The target is a HEAT repeat domain-containing protein from Maricaulis.

Target sequence: MTTKLEPLDIVSLAMECESLDDLTPVLEQAAASQDPWVINAGILAIGHAARRFKSFPLAMKQSLWSRVHDFPDHASNLRGTCLTAQDDIDHFKAKGI

Starting minibinder sequence: SLEEILKELAKSKNKRIRNLAKFMLELVKELREAIENGDEYDTKNTGMLLSQLIPILIMRVIEAAQ

In silico complex, binder last:
């Protein structure tokens, strides 16, 4: 039985997964979500991937970042999370793949 | 308090620390508002986001001290 995708489950997978391949399907699901907190967790997960693997799935980053404008009531926290993740991408010199 | 610590870090000369602290101060305000409005889901998730950002902030402070 498939359970609902929760923001904390996305973040936990990003911290515990063995590879980007394990993370990519969950990020695709997060990018398609209508829940701004699921989108937020996906964005944070990109930052974790940058820190852990020095890389991130470029298509998933682009998809997640594009969703910020869909949720005006959450724009402040979504943009803040994007900037936080981008700071880690830049700091760790992570590459989009 | 967390808010007092974040206000001090928001004055940091290090932009990675300063910008994250300012974002977290905004989240503290959003958390307070969600609690006042009885918005249980936003309360839970704003709190979760704050809790996940704390280790990142700590690591940036440690990195800056090196």
């Amino acid at each position: 039985m498939t359970t609902k995708l929760e923001p904390l489950d996305i973040v936990s997978l990003a911290m515990e997964c063995e590879s980007l391949d394990d993370l990519t399907p969950v990020l695709e699901q997060a990018a398609a979500s209508q829940d701004p907190w699921v989108i937020n967790a996906g964005i944070l997960a990109i930052g974790h991937a940058a820190r852990r693997f020095k890389s991130f799935p470029l298509a998933m980053k682009q998809s997640l970042w594009s969703r910020v404008h869909d949720f005006p009531d959450h724009a402040s926290n979504l943009r803040g999370t994007c900037l936080t993740a981008q700071d880690d991408i830049d700091h760790f010199k992570a590459k989009g793949i | 308090s967390l808010e007092e610590i974040l206000k001090e870090l928001a004055k940091s000369k290090n932009k990675r620390i300063r910008n994250l602290a300012k974002f977290m101060l905004e989240l503290v305000k959003e958390l307070r508002e969600a609690i006042e409005n009885g918005d249980e889901y936003d309360t839970k998730n704003t709190g979760m986001l704050l809790s996940q950002l704390i280790p990142i902030l700590i690591m940036r402070v440690i990195e800056a001290a090196q």

All structures and effects described here were computed, and none was measured in an experiment.

## Mutant 1: F23Y+E26R+L49E

In the starting binder, Phe23 on helix 2 lay against the target's Asn77, Gly80 and Thr81, and Leu49 on helix 3 rested on the target's Trp37. Binder Glu26 had no consistent partner. Predicted affinity fell sharply. The mutant could not be placed reliably on the target. Putting a charge where leucine had met an aromatic ring may have contributed, but the three effects could not be separated.

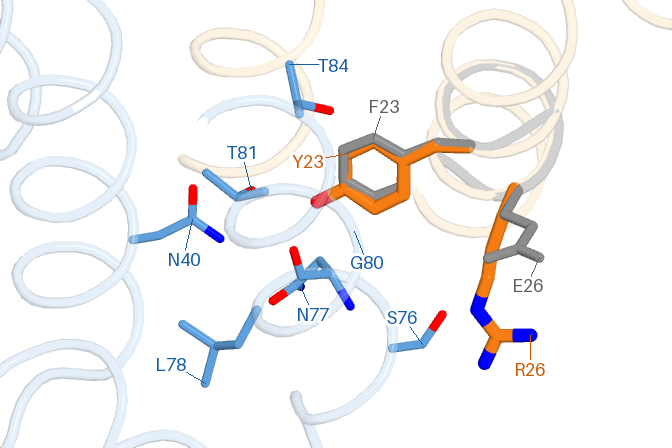
F23Y and E26R overlaid on the starting pose near target Asn77, Gly80 and Thr81, with old side chains in gray, new ones in orange and target residues in blue. Each close-up shows one of several predicted models, with close polar atoms joined by dashes; the discussion ignores those that don't recur across predictions.

## Mutant 2: F23T+L49V+L53V

Smaller, beta-branched residues replaced binder Phe23, which covered the target's Gly80 patch, Leu49, which met target Trp37, and Leu53, which grazed target Leu44 and Thr84. This mutant came out far behind the start in the prediction. No dependable binding arrangement emerged, perhaps because too much nonpolar surface had been removed at once.

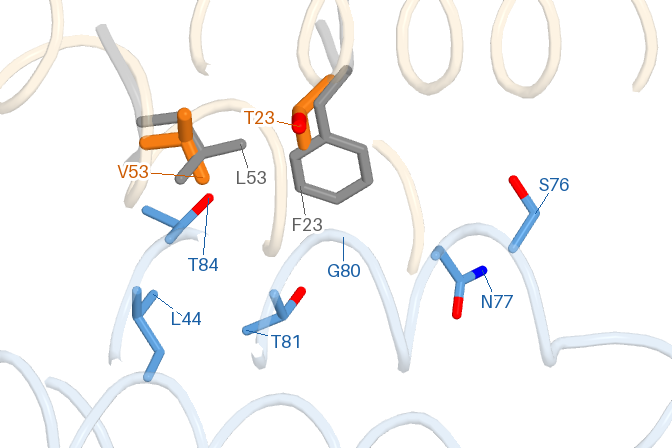
F23T and L53V overlaid on the starting pose near target Leu44, Thr81 and Thr84.

## Mutant 3: L49M

Binder Leu49, whose partner was target Trp37, became methionine. The substitution was predicted to destabilize the complex severely. Yet Met49 kept that partner and also reached the target's Asn40 and Thr81, so the contacts did not explain the loss. One possible cost was holding a flexible side chain still.

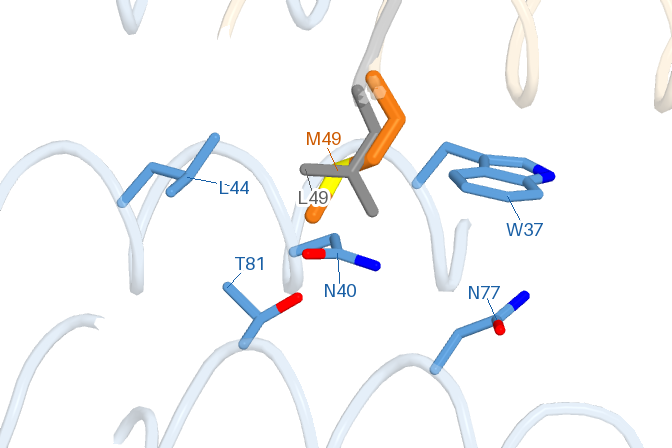
L49M beside target Trp37, Asn40 and Thr81.

## Mutant 4: F23Y

A hydroxyl was added to binder Phe23, the ring lying over target Asn77, Gly80 and Thr81. Predicted affinity was much lower than for the start. Tyr23 hydrogen-bonded to the backbone of target Asn77 and stayed against Gly80, but no longer leaned on Thr81. The new bond may not have repaid the cost of stripping water from the hydroxyl and making room for it.

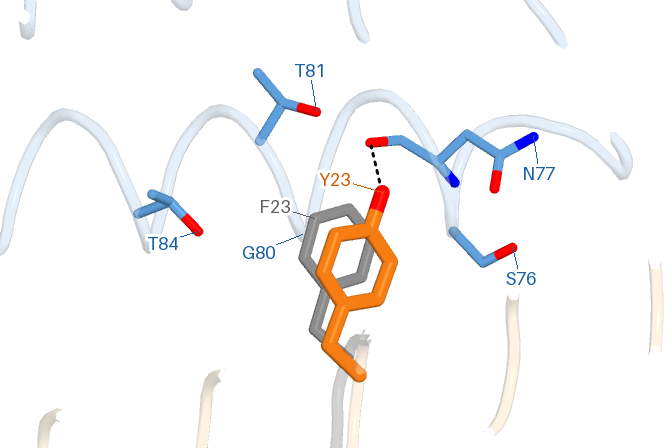
F23Y beside target Asn77, Gly80 and Thr81.

## Mutant 5: F23N

Asparagine, a small amide, replaced the binder's Phe23 ring on the same target patch. The change was expected to reduce affinity greatly. No trustworthy pose was found, which suggested that the starting interface relied on the ring's packing.

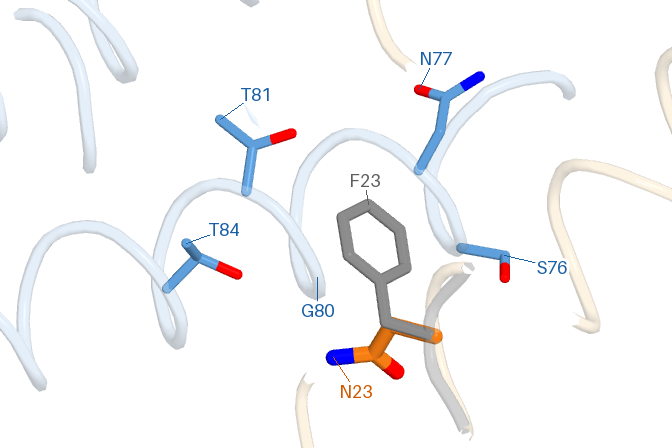
F23N overlaid on the starting pose near target Asn77, Thr81 and Thr84.

## Mutant 6: R16H

Histidine replaced Arg16 on binder helix 2, which formed a salt bridge with target Asp88 and lay against His91. Predicted affinity decreased steeply, and the binder's position became uncertain. Histidine is shorter than arginine and mostly uncharged at neutral pH, so it probably could not replace the ion pair.

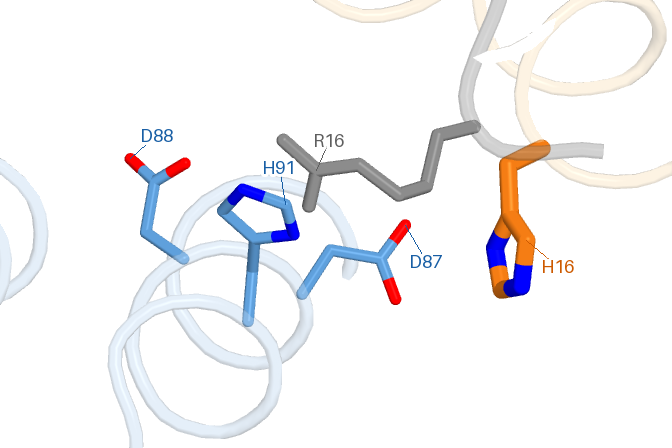
R16H near target Asp87, Asp88 and His91.

## Mutant 7: R16H+N45G

This mutant changed binder Arg16, the partner of target Asp88 and His91, together with binder Asn45, which touched target Trp37. It finished far behind the start in the prediction. His16 contacted and hydrogen-bonded to target Asp87, while Gly45 hardly reached Trp37. Binder Leu20 and Met48 picked up target Thr84 and Pro7, respectively. These gains apparently could not offset the lost salt bridge and packing, and glycine may also have loosened helix 3.

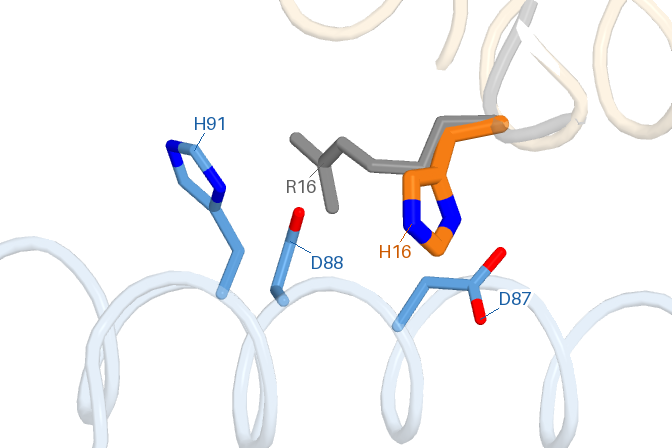
R16H with target Asp87, Asp88 and His91.

## Mutant 8: F23K+D42F

Lysine replaced binder Phe23 over the target's Gly80 patch, and phenylalanine replaced binder Asp42, which hydrogen-bonded to target Trp37. The pair was predicted to destabilize the complex strongly. The modelled pose was too uncertain to read. Plausibly, lysine's charge suited the neutral patch poorly, and phenylalanine could not stand in for a hydrogen-bonding carboxylate.

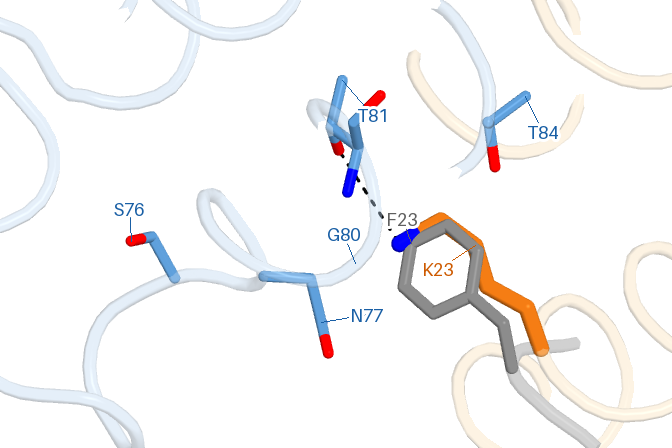
F23K near target Asn77, Gly80 and Thr81.

## Mutant 9: E30I+G47A+L49F

Before these substitutions, binder Glu30 on helix 2 hydrogen-bonded to target Asn77. On binder helix 3, Gly47 had no regular partner and Leu49 met target Trp37. Predicted affinity increased, and the mutant replaced the start as the running best.

Phe49 spanned the target's Trp37, Asn40, Leu44 and Thr81, whereas Ile30 and Ala47 made no persistent contact. Binder Arg16 also gained a salt bridge to target Asp87. A rigid ring may have filled the space beside Trp37 better than leucine or methionine, and alanine may have steadied the helix, but none of the three substitutions was tested alone.

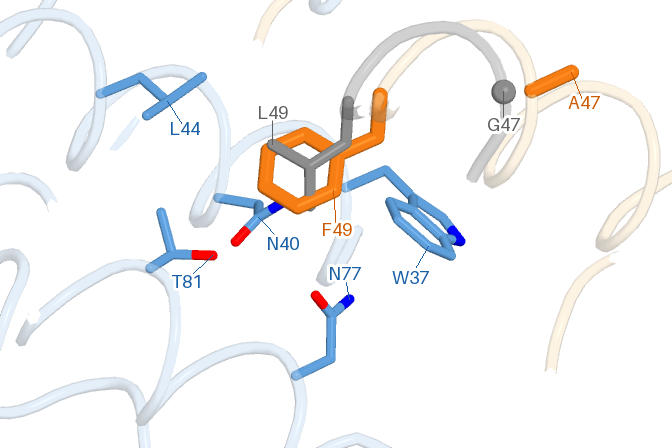
L49F and G47A with target Trp37, Asn40, Leu44 and Thr81.

## Mutant 10: F23Y+L53I

In the running best, binder Phe23 still covered target Asn77, Gly80 and Thr81, and binder Leu53 sat against target Leu44. Replacing both was expected to reduce affinity substantially. Tyr23 retained the patch, reached target Thr84 and hydrogen-bonded to Thr81. However, Ile53 lost target Leu44, and binder Phe49 and Ile56 lost target Thr81 and His48, respectively. The added hydroxyl, the altered branching or both may have disturbed the fit.

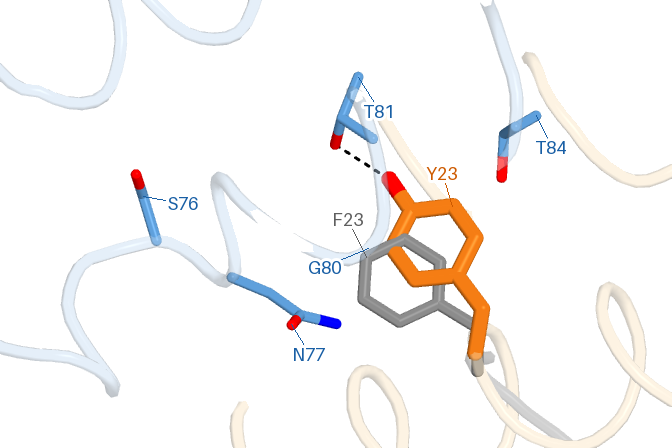
F23Y with target Asn77, Gly80, Thr81 and Thr84.

## Mutant 11: T46S

Thr46 on binder helix 3, which only brushed target Trp37, lost its methyl group. Predicted affinity was lower than for the running best. Ser46 settled against Trp37, as did binder Leu27, and binder Asn19 hydrogen-bonded to target Asp87. Meanwhile, binder Arg16 lost its bridge to Asp87, and Phe49 left target Thr81. In this background, closer approach at one spot seemingly cost more elsewhere.

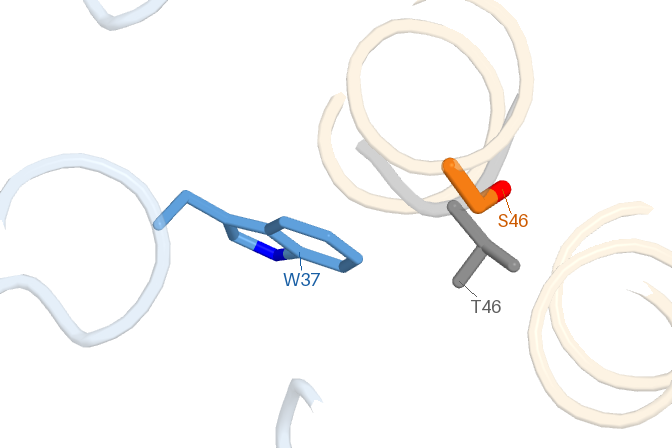
T46S beside target Trp37.

## Mutant 12: E26G

Glycine replaced Glu26, a residue on binder helix 2 with no lasting target contact. The mutant came out far behind the running best in the prediction. Gly26 only skimmed target Asn77, and binder Arg16 lost its bridge to target Asp87. Because glycine favors a flexible backbone, a weakened helix was a likely cause.

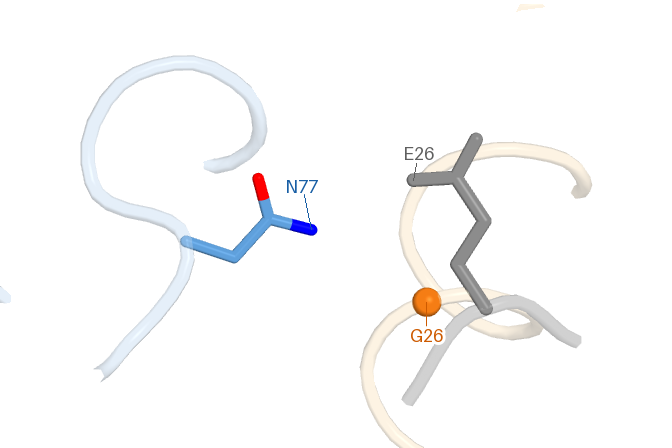
E26G beside target Asn77.

## Mutant 13: E63L

Near the end of binder helix 3, Glu63 formed a salt bridge with target Arg51. Leucine here was predicted to destabilize the complex. It found no stable partner, and binder Met59 also lost touch with Arg51. The charge pair had probably helped to hold this end of the helix against the target.

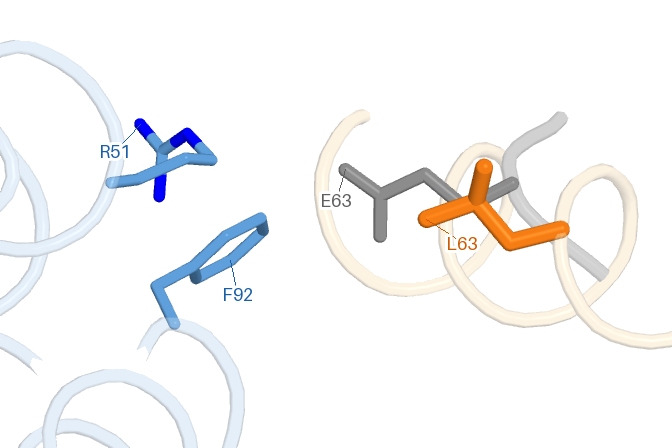
E63L near target Arg51 and Phe92.

## Mutant 14: R16N

Asparagine replaced binder Arg16, which now bridged target Asp87 and Asp88 and rested on His91, although it lay near the target's positive Arg51. Predicted affinity dropped far below that of the running best. Asn16 scarcely reached Asp87. As with histidine, the likely deficit was both length and positive charge.

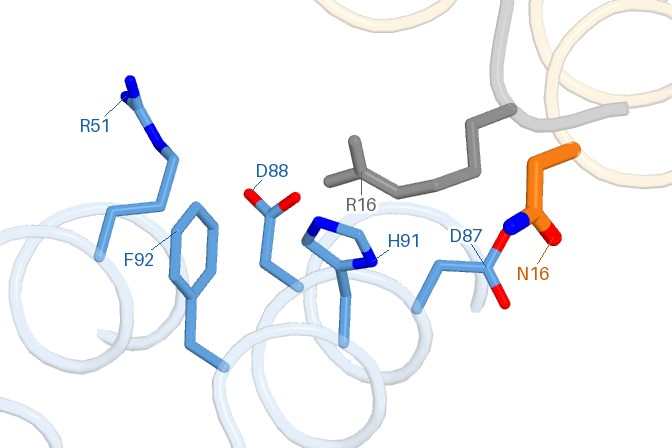
R16N near target Arg51, Asp87, Asp88 and His91.

## Mutant 15: R16N+N45W+F49H

Three binder residues changed: Arg16, paired with the target's Asp87 and Asp88; Asn45, against target Trp37; and Phe49, against target Trp37, Asn40, Leu44 and Thr81. The combination was expected to reduce affinity drastically. No credible pose resulted. R16N had already been costly alone, and the bulky tryptophan or the more polar ring at 49 may have added to the damage.

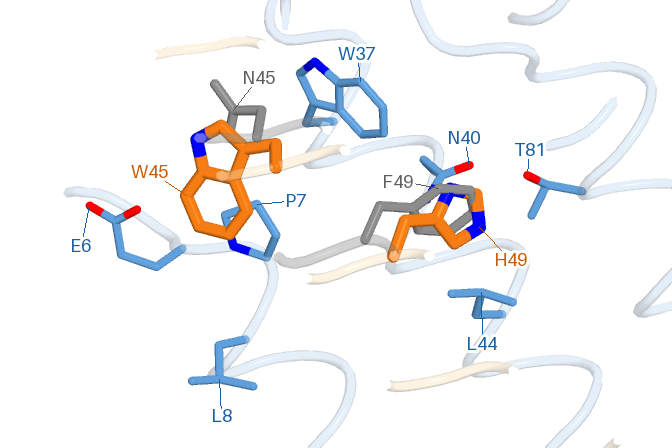
F49H and N45W near target Pro7, Trp37, Asn40 and Leu44.

## Mutant 16: Y41E

Glutamate replaced Tyr41, early in binder helix 3, which hydrogen-bonded to target Asp35 and leaned on Trp37. The substitution was expected to enhance affinity, and it was carried into the running best. Glu41 had no steady partner, so local contacts did not explain the gain. Binder Arg16 was no longer close to target Arg51, which may have eased repulsion. Glutamate near the start of a helix can also stabilize it.

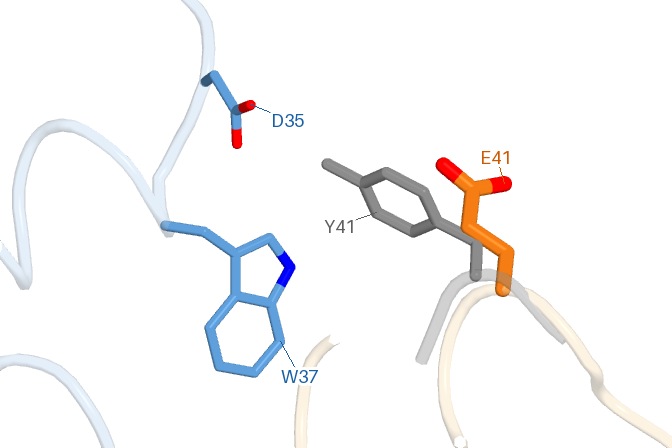
Y41E near target Asp35 and Trp37.

## Mutant 17: F23N+T46S

Binder Phe23, over target Asn77, Gly80 and Thr81, became asparagine, while binder Thr46, at the fringe of target Trp37, became serine. Together they were predicted to stabilize the complex, and this mutant became the running best.

The binder shifted its pose. Asn23 hydrogen-bonded to target Asn77, Thr81 and Thr84 while touching Gly80, and Ser46 met target Trp37. Binder Lys15 and Asn19 engaged target Asp87, which lost its salt bridge to binder Arg60. Each substitution alone had lowered predicted affinity in an earlier background. The two smaller side chains may have allowed a seating that satisfied the amide, though the substitutions already carried forward could also have mattered.

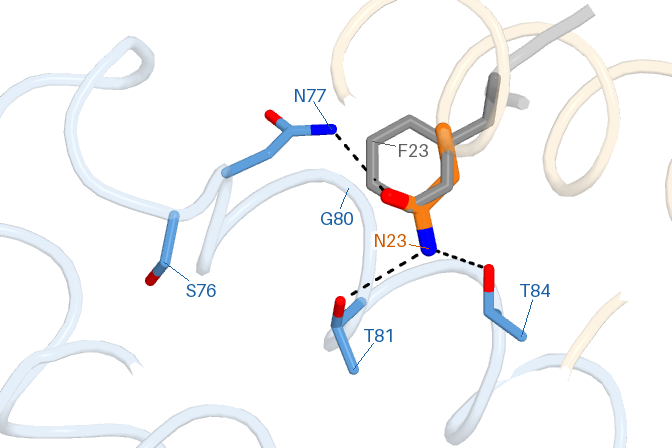
F23N with target Asn77, Gly80, Thr81 and Thr84.

## Mutant 18: K15Y+R60H

Binder Lys15 formed a salt bridge with target Asp87, while binder Arg60 bridged target Asp88 and hydrogen-bonded to the backbone of Thr84. With both replaced, predicted affinity was much lower. Tyr15 made no sustained contact, and His60 only grazed target Arg51. Removing two positive charges from an acidic patch was the likely cause, though their shares were unknown.

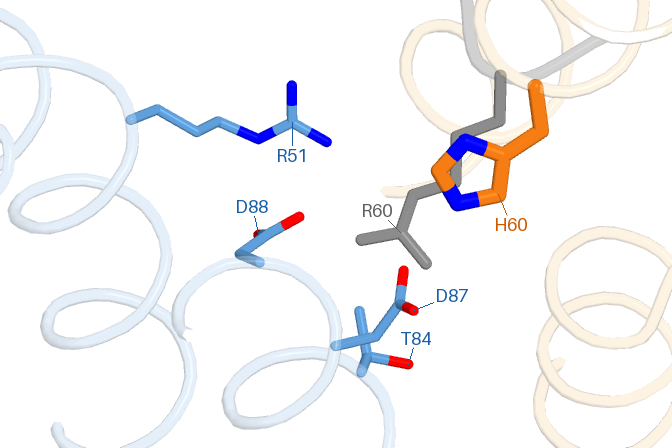
R60H near target Arg51, Thr84, Asp87 and Asp88.

## The final design and the target's preferences

The overall best was mutant 17, carrying F23N+E30I+Y41E+T46S+G47A+L49F. It came out far ahead of the start in the prediction, with a confidently modelled interface.

Final sequence: SLEEILKELAKSKNKRIRNLAKNMLELVKILREAIENGDEEDTKNSAMFLSQLIPILIMRVIEAAQ

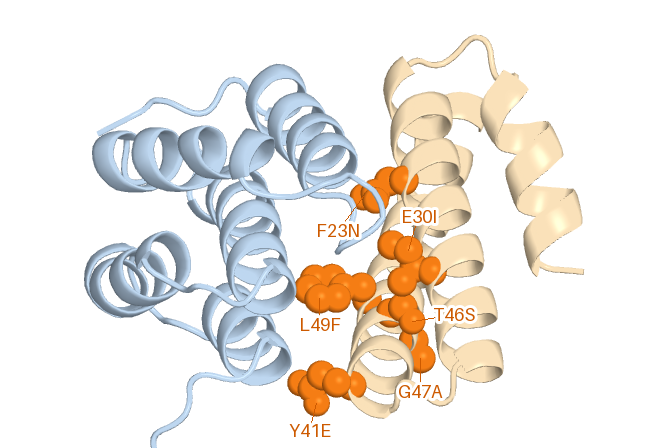
The whole final complex, with the target in pale blue, the binder in pale orange and side chains that differ from the start as orange spheres.

The predictions favored long, positive side chains at binder positions 15, 16 and 60, facing the target's Asp87 and Asp88. The evidence was clearest for Arg16, which was replaced on its own. Opposite target Arg51, glutamate at binder position 63 was preferred to leucine.

Around target Trp37 and Leu44, the favored design relied on nonpolar packing from binder Phe49, Leu27, Ile30 and Leu53, supported by a hydrogen bond from Asp42. Facing target Asn77, Thr81 and Thr84, binder position 23 depended on context: phenylalanine suited the early pose, and asparagine suited the shifted one, alongside Ser46. Glutamate was preferred to tyrosine at binder position 41, despite ending up near the target's acidic Glu6 and Asp35.

The predictions argued against shorter, neutral residues at binder position 16, tyrosine at 23, glycine at 26 and methionine at 49. They also cautioned against equating more contacts with a better design, or assuming that a substitution behaves alike in every background.